# An antibody Fv against a LysR family regulator

The target was a LysR family transcriptional regulator from Enterobacteriaceae.

Target sequence, possibly a single domain: MLNLQRVTMFIAVVDAGSFTLAAAALGQTKAVVSFNVRQLENELGVTLLLRSTRRLRLTDAGVLFYQRGWRS

Starting Fv, numbered sequentially along each chain: VH: DVQLVESGGGLVQPGGSRKLSCAASGFSFDFLLMHWVRQAPEMGLEWVAYIILYLDYTYYGDTVKGRFTISRDNPKNTLFLQMTSLRSEDTAMYYCARGRHSGIELINGNDYWGQGTSVTVSS VL: NIMLTQSPSSLAVSAGERVTMSCKSTQSLDDDIYDGITLAWYQQKPGQSPKLLIYWVDERHSGVPDRFTGSGSGTDFTLTINSVQPEDLAVYYCHQSLVGVTFGGGTKLEIK

Modelled complex:
């Protein structure tokens, strides 16, 4: 079902506001963090983050997923 | 209404120590990043440190690394900056600031700042 | 760390004029596949703490008037105030968090 490490990586990206800062905090590369977030999205069947060359944003599903389970 | 209130500043001798506090209200202290930023008199802004609250991960600017420690007391909604081995160049206004996400967008910046607390390192 | 150079260091204009100020980075802030462009702008009025104006290059923070606009890419970024008001008297700082966390030196805006 949900991979806890992938959830942790998603939470870290949201908490840090960037893949760069999250990767540093987790001791991982940006590529590894990005891959695991993408795999989490595939497992959920829903997009959590919108990524572009200009900005990084949460989707509505991303906001709800973040709020429900993994802060506290 | 979000507020951040710094305290604990004052005059201190070179080589001395000082612990700053930042009391947060209007939100739960479970938000993303908390920062300390300083501003020397008549100078620009310098980032000092941040803490990623979920991971309990801390990171420091090169000028303070090894001398300053950022920490928190989540039940009391309070952020701290423990300063040691203070030097004259540490004289500044110290601000605490919040990073947060807002709805659909990640704000990659500090949306709320305290009023600052002044630290003067002088003999 | 990526360093930011702001210009001009100061300027004075009359109310109603259009103001443009520059922020130049030592390395490109473009990140094609991971992070957006982490360029933000802050306003610091005399005797006050900084306030966030713009993030992601051109996204206005809640409550920021439409006269403030951000633009740019690569190493060159601009803050524009389309019709300066007396209350815009401040120092303006750009900020990045792609490599290190750094602020520009500031641009001081005065109103005649």
């Amino acid at each position: 079902m949900l991979n806890l490490q992938r959830v942790t990586m998603f939470i870290a990206v949201v908490d840090a506001g960037s893949f760069t800062l999250a990767a540093a905090a987790l001791g991982q590369t940006k590529a590894v963090v990005s891959f695991n977030v993408r795999q989490l999205e595939n497992e959920l069947g829903v997009t959590l983050l919108l990524r572009s060359t200009r900005r990084l944003r949460l989707t509505d599903a991303g906001v709800l997923f973040y709020q429900r389970g993994w802060r506290s | 209404d979000v507020q951040l209130v710094e305290s604990g500043g004052g005059l201190v001798q070179p080589g001395g120590s000082r612990k700053l506090s930042c009391a947060a209200s209007g939100f739960s202290f479970d938000f993303l990043l908390m920062h300390w930023v300083r501003q020397a008199p008549e100078m620009g802004l310098e980032w000092v440190a941040y803490i990623i609250l979920y991971l309990d991960y801390t990171y420091y600017g090169d000028t303070v690394k090894g001398r300053f420690t950022i920490s928190r007391d989540n039940p009391k909604n309070t952020l701290f900056l423990q300063m040691t081995s203070l030097r004259s160049e540490d004289t500044a206004m110290y601000y605490c600031a919040r990073g947060r996400h807002s709805g659909i967008e990640l704000i990659n910046g500090n949306d709320y700042w305290g009023q600052g607390t002044s630290v003067t390192v002088s003999s | 760390n990526i360093m930011l150079t702001q210009s001009p260091s100061s300027l004075a204009v009359s109310a109603g004029e259009r103001v443009t100020m520059s922020c130049k980075s030592t390395q490109s802030l473009d990140d094609d596949i991971y992070d957006g462009i982490t360029l933000a702008w802050y306003q610091q009025k005399p005797g006050q703490s900084p306030k966030l104006l713009i993030y992601w290059v051109d996204e206005r923070h809640s409550g920021v008037p439409d006269r403030f606009t951000g633009s740019g890419s690569g190493t060159d970024f601009t803050l524009t105030i389309n019709s300066v008001q007396p209350e815009d008297l401040a120092v303006y700082y750009c900020h990045q968090s792609l490599v290190g966390v750094t602020f520009g030196g500031g641009t001081k805006l005065e109103i005649k």

Every structure and binding outcome here came from a prediction of the interface, and none was checked by experiment.

## Heavy-chain CDR1 and light-chain CDR2

The first variant carried heavy-chain L33W, and predicted binding was reduced. The leucine had rested against target A16, whereas the tryptophan could not be placed reliably. Alanine lets a partner come close to the backbone, so there may have been little room for an indole ring.

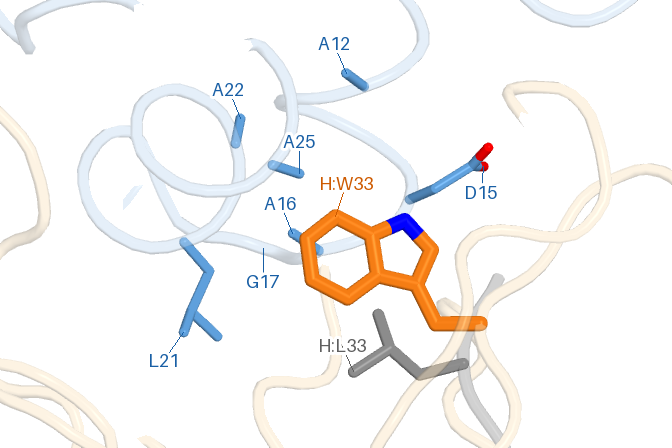
Heavy-chain L33W near target D15, A16 and L21, with the old side chain in gray, the new one in orange and target residues in blue. In every panel, a dashed line is a polar contact in that particular model; a bond that most other predictions lack is treated as absent in the text.

With heavy-chain L33Y, predicted affinity also decreased. Leucine's contact with target A16 again gave way to an uncertain arrangement, suggesting that even a smaller aromatic ring fitted poorly.

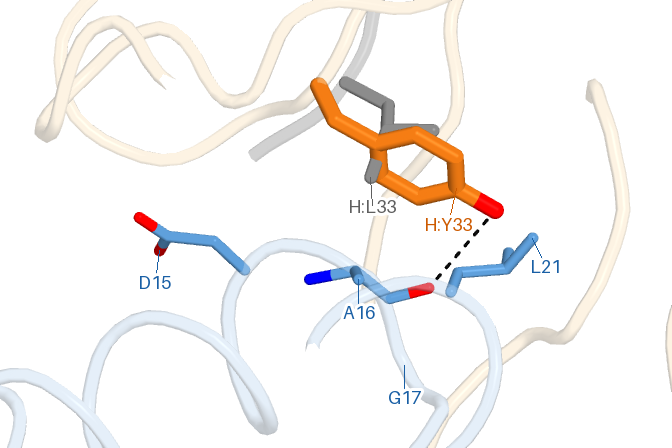
Heavy-chain L33Y beside target D15, A16, G17 and L21.

Light-chain E59Y left predicted binding essentially unchanged. The glutamate had formed a salt bridge with target R55; the tyrosine still lay against that arginine and hydrogen-bonded to it instead. Elsewhere, heavy-chain I52 met target A16, while light-chain I37 lost its backbone hydrogen bond with target R54. These exchanges may have roughly cancelled, and the starting design remained the parent.

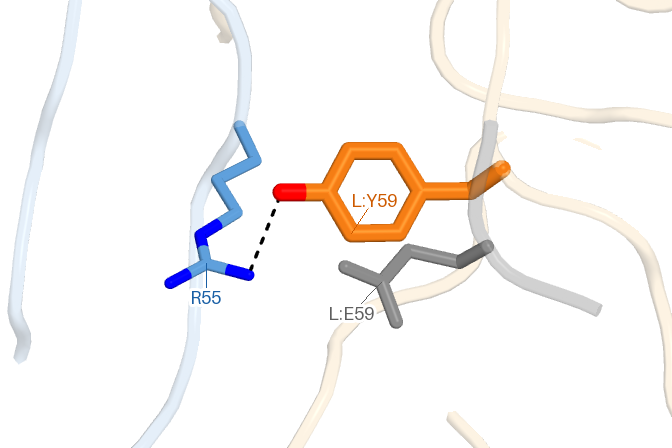
Light-chain E59Y next to target R55.

Next came heavy-chain L33I, which reduced predicted binding. Where leucine had touched target A16, isoleucine had no dependable placement. The two are the same size, so bulk alone could not explain this position. Shape probably mattered too, since isoleucine branches closer to the backbone.

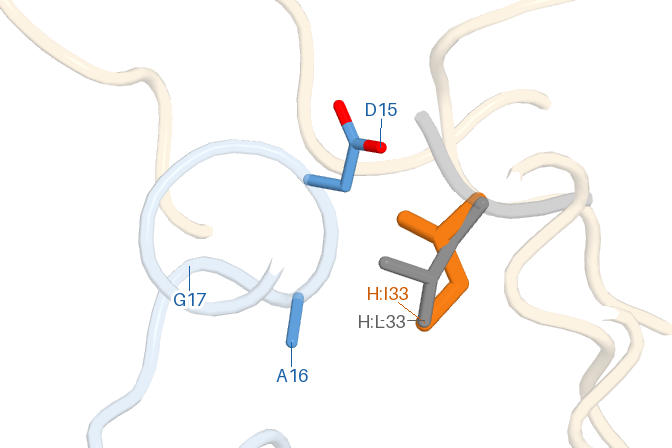
Heavy-chain L33I with target D15, A16 and G17.

## Light-chain CDR1 and CDR3

Light-chain G36P produced a large increase in predicted affinity. The glycine had only grazed target S52 through R55, but the proline settled against target T53, R54, R55 and L56. The backbone hydrogen bond between light-chain I37 and target R54 was lost, apparently an affordable price. Proline offered a nonpolar surface that glycine lacked, and its ring may also have held the loop in a suitable shape. This variant became the parent.

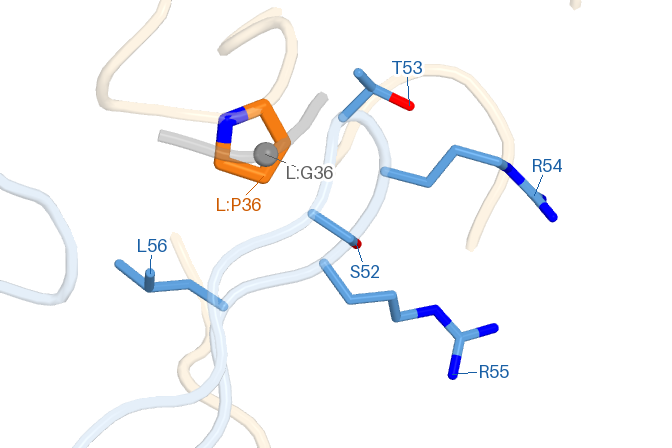
Light-chain G36P alongside target S52 through L56.

One residue earlier in the loop, light-chain D35Y sharply reduced predicted binding. The aspartate had nestled against target S18 and F19, hydrogen-bonding to the backbone of target F19 and T20 and to the T20 side chain. A small carboxylate suits the exposed backbone amides at the start of a helix. Tyrosine, which could not be positioned with confidence, presumably failed to supply that cap.

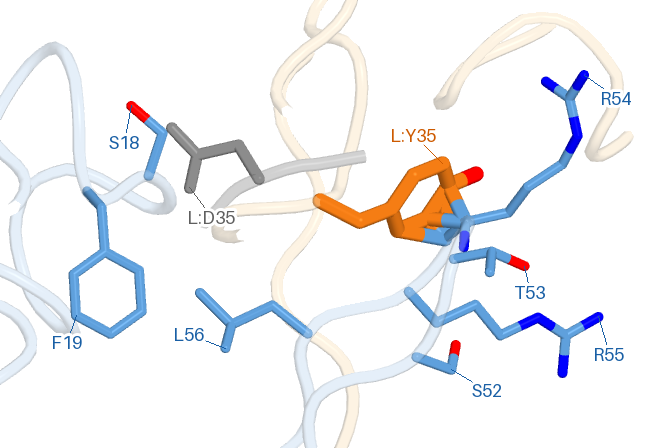
Light-chain D35Y among target S18, F19 and S52 through L56.

Predicted affinity also fell steeply with light-chain D35M. Aspartate's hydrogen bonds to target F19 and T20 were replaced by no trustworthy geometry. Methionine is flexible but a poor hydrogen-bond acceptor, which pointed to lost polar chemistry as a likely cause.

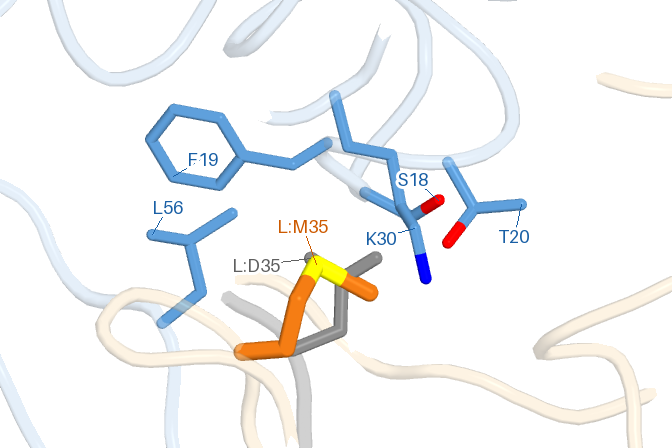
Light-chain D35M near target S18, F19 and T20.

The following variant, light-chain L98Y, had reduced predicted binding. Leucine had skimmed target T20 and K30, and tyrosine made fuller contact with T20. Across the interface, however, heavy-chain L55 came away from target A12. The larger ring may have shifted the Fv, gaining local contact at a cost elsewhere.

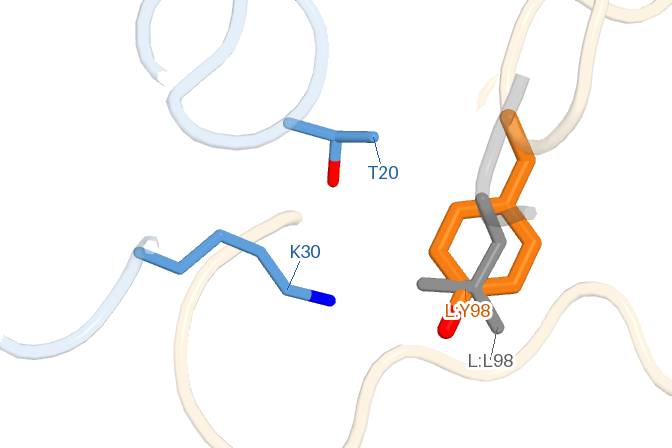
Light-chain L98Y with target T20 and K30.

For light-chain D35T, the decrease in predicted affinity was large. Threonine is small and polar, yet it found no reliable position where aspartate had engaged target S18, F19 and T20. Taken together, the swaps here suggested a need for aspartate's particular charge and geometry. The parent still differed from the start only by light-chain G36P.

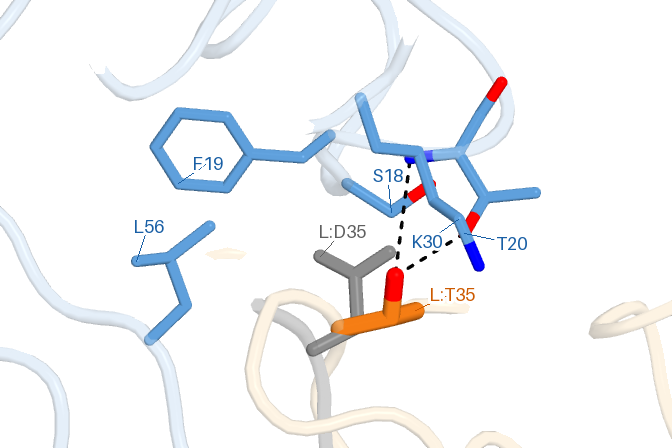
Light-chain D35T beside target S18, F19 and T20.

## The heavy-chain loops and light-chain CDR1

Heavy-chain S28T improved predicted binding. Neither serine nor threonine made a lasting contact with the target, so the contacts did not explain the gain. The swap was carried forward into the new parent.

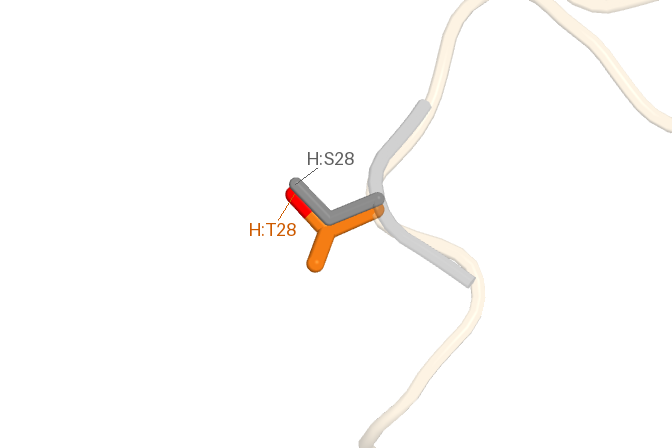
Heavy-chain S28T, with no target residue near enough to be drawn.

One variant combined heavy-chain L33H with light-chain D32R and Y34F, and predicted binding was greatly reduced. In this parent, heavy-chain L33 had touched target A16 and shared a backbone hydrogen bond with target D15; histidine merely brushed that patch. Light-chain D32 had formed a salt bridge with target K30, while the arginine, now matching that lysine in charge, lay against target T53. Light-chain F34 retained the tyrosine's contacts with target K30, A31 and S34 but lost F19.

Contacts also shifted across heavy-chain CDR2, where Y50 lost its hydrogen bond to the backbone of target L21. Any of the swaps could have contributed, and none was kept.

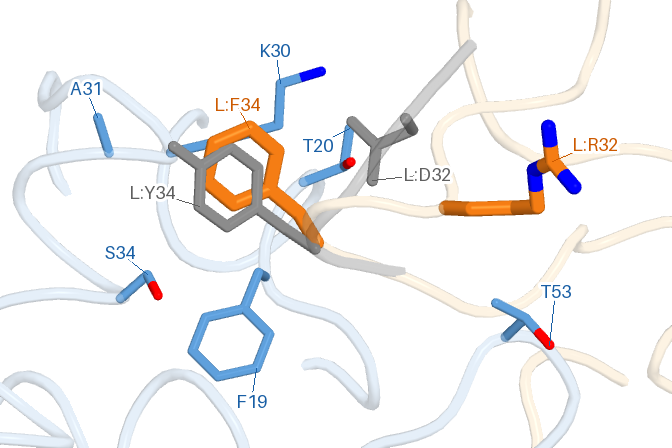
Light-chain Y34F and D32R with target F19, K30, A31, S34 and T53.

With heavy-chain Y50I alone, predicted affinity decreased. The tyrosine had leaned on target L21 and hydrogen-bonded to its backbone. Isoleucine, shorter and without a hydroxyl, scarcely reached target L21 and A25. A new contact between heavy-chain L106 and target L58 apparently did not make up for that, and the tyrosine stayed.

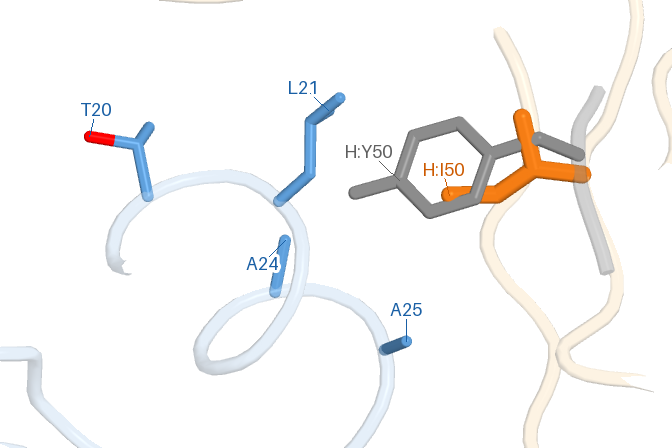
Heavy-chain Y50I near target T20, L21, A24 and A25.

Heavy-chain F31Y, G99N and I104Y arrived together, and predicted binding improved. At heavy-chain position 31, phenylalanine had contacted target Y66 and W70; tyrosine gave up W70 but stayed against Y66 and hydrogen-bonded to it through its own backbone. Heavy-chain G99 had hardly met target D15, whereas asparagine formed a hydrogen bond to the backbone of target A16.

Heavy-chain I104 had lain against target R57 and L58, pairing its backbone with that of L58. Tyrosine preserved the pairing, spread over target L58, T59, D60 and V63, and hydrogen-bonded to D60. A ring with a polar tip seemed well suited to that mixed surface. In addition, heavy-chain I52, H101 and L106 gained contacts with target A16, Y66 and V13, respectively, while heavy-chain E105 left target R57. No swap could be credited separately, and all three entered the parent.

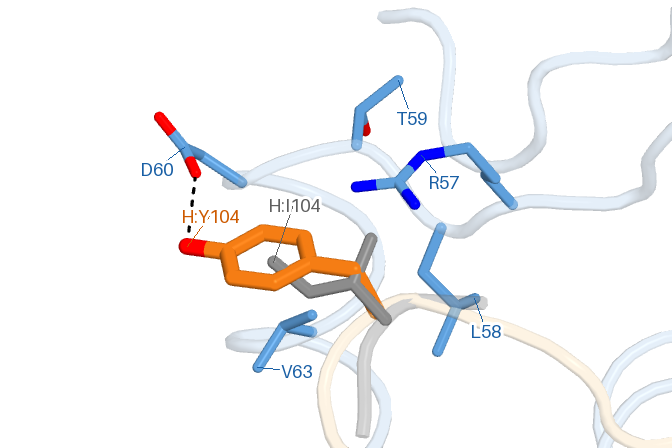
Heavy-chain I104Y with target R57, L58, T59, D60 and V63.

Heavy-chain Y54S lowered predicted affinity and was not retained. Tyrosine had made only glancing contact with target D15 and R71. Serine hydrogen-bonded to D15, and heavy-chain L33 gained a backbone hydrogen bond with the same target residue. Those added contacts left the decrease unexplained.

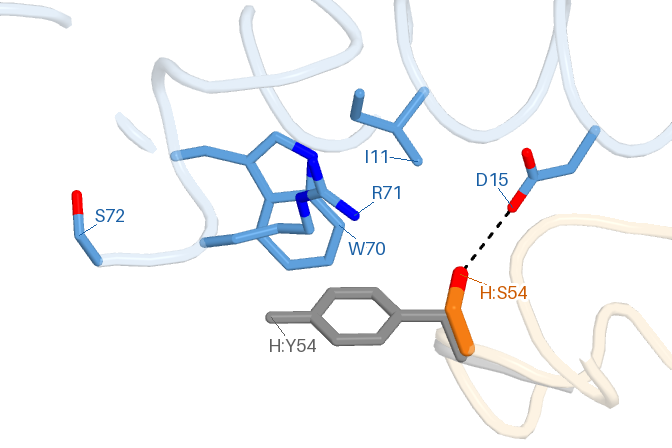
Heavy-chain Y54S among target I11, D15, W70 and R71.

When heavy-chain L33M was joined by light-chain I33E and T38K, predicted binding was strongly reduced. Methionine touched target A16 as leucine had, and light-chain position 33 had no steady target contact before or after. Light-chain K38 reached target S18, which the threonine had not.

Elsewhere, heavy-chain Y54 met target I11, heavy-chain N108 hydrogen-bonded to the backbone of target A16, and light-chain D31 hydrogen-bonded to target T20. But heavy-chain Y50 lost both its packing and its hydrogen bond with target L21, and heavy-chain I52 left target A12. Those losses may have outweighed the gains, though the responsible swap could not be identified. The parent stood.

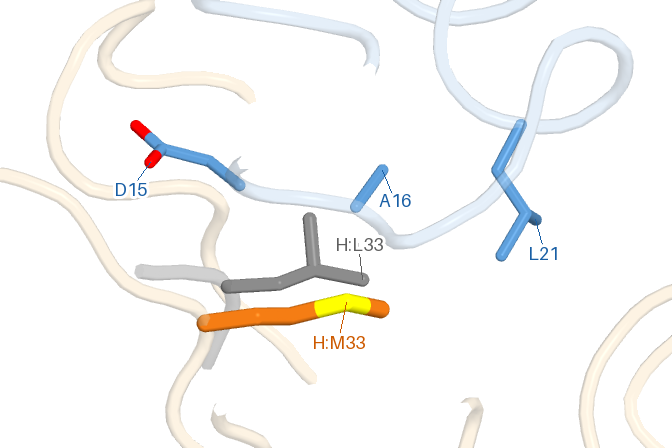
Heavy-chain L33M beside target D15, A16 and L21.

## The whole interface

The best design carried light-chain G36P and heavy-chain S28T, F31Y, G99N and I104Y. Its predicted binding was greatly improved over the start, and its interface was modelled with confidence.

Final sequences: VH: DVQLVESGGGLVQPGGSRKLSCAASGFTFDYLLMHWVRQAPEMGLEWVAYIILYLDYTYYGDTVKGRFTISRDNPKNTLFLQMTSLRSEDTAMYYCARNRHSGYELINGNDYWGQGTSVTVSS VL: NIMLTQSPSSLAVSAGERVTMSCKSTQSLDDDIYDPITLAWYQQKPGQSPKLLIYWVDERHSGVPDRFTGSGSGTDFTLTINSVQPEDLAVYYCHQSLVGVTFGGGTKLEIK

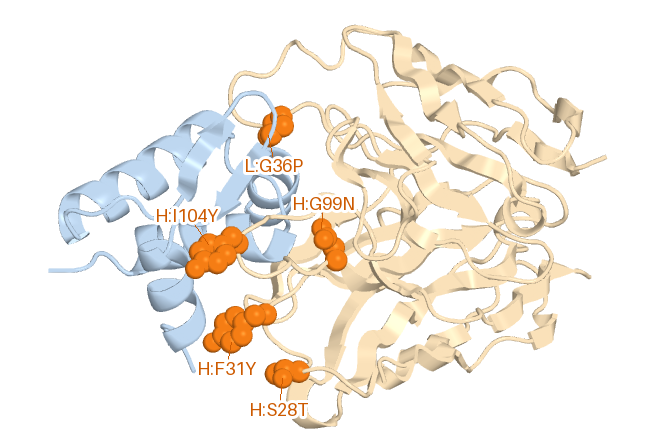
The final complex, with the target in pale blue, the Fv in pale orange and side chains that differ from the start as orange spheres.

So what did this target want from a binder? On the light chain, the predictions favored aspartate at position 35, capping the backbone at target F19 and T20, and proline at 36, against target T53 through L56. Light-chain Y34 and W56 supplied aromatic packing, while light-chain D32 paired with target K30, and light-chain D58 and E59 with target R55. The charge at light-chain position 59 appeared dispensable, since tyrosine fared about as well.

On the heavy chain, the predictions favored leucine at 33 against target A16, tyrosine at 50 reaching target L21, and the combination of tyrosine at 31, asparagine at 99 and tyrosine at 104. Heavy-chain L106, never varied, occupied a hydrophobic patch that included target V13, V14, L49, L56 and L58. Heavy-chain T28 and Y54 were each preferred to serine, for reasons the contacts did not reveal.

The predictions argued against aromatic or beta-branched replacements for heavy-chain L33, against giving up light-chain D35 or shortening heavy-chain Y50, and against tyrosine at light-chain position 98. They also showed that a new contact was no guarantee of improved predicted binding.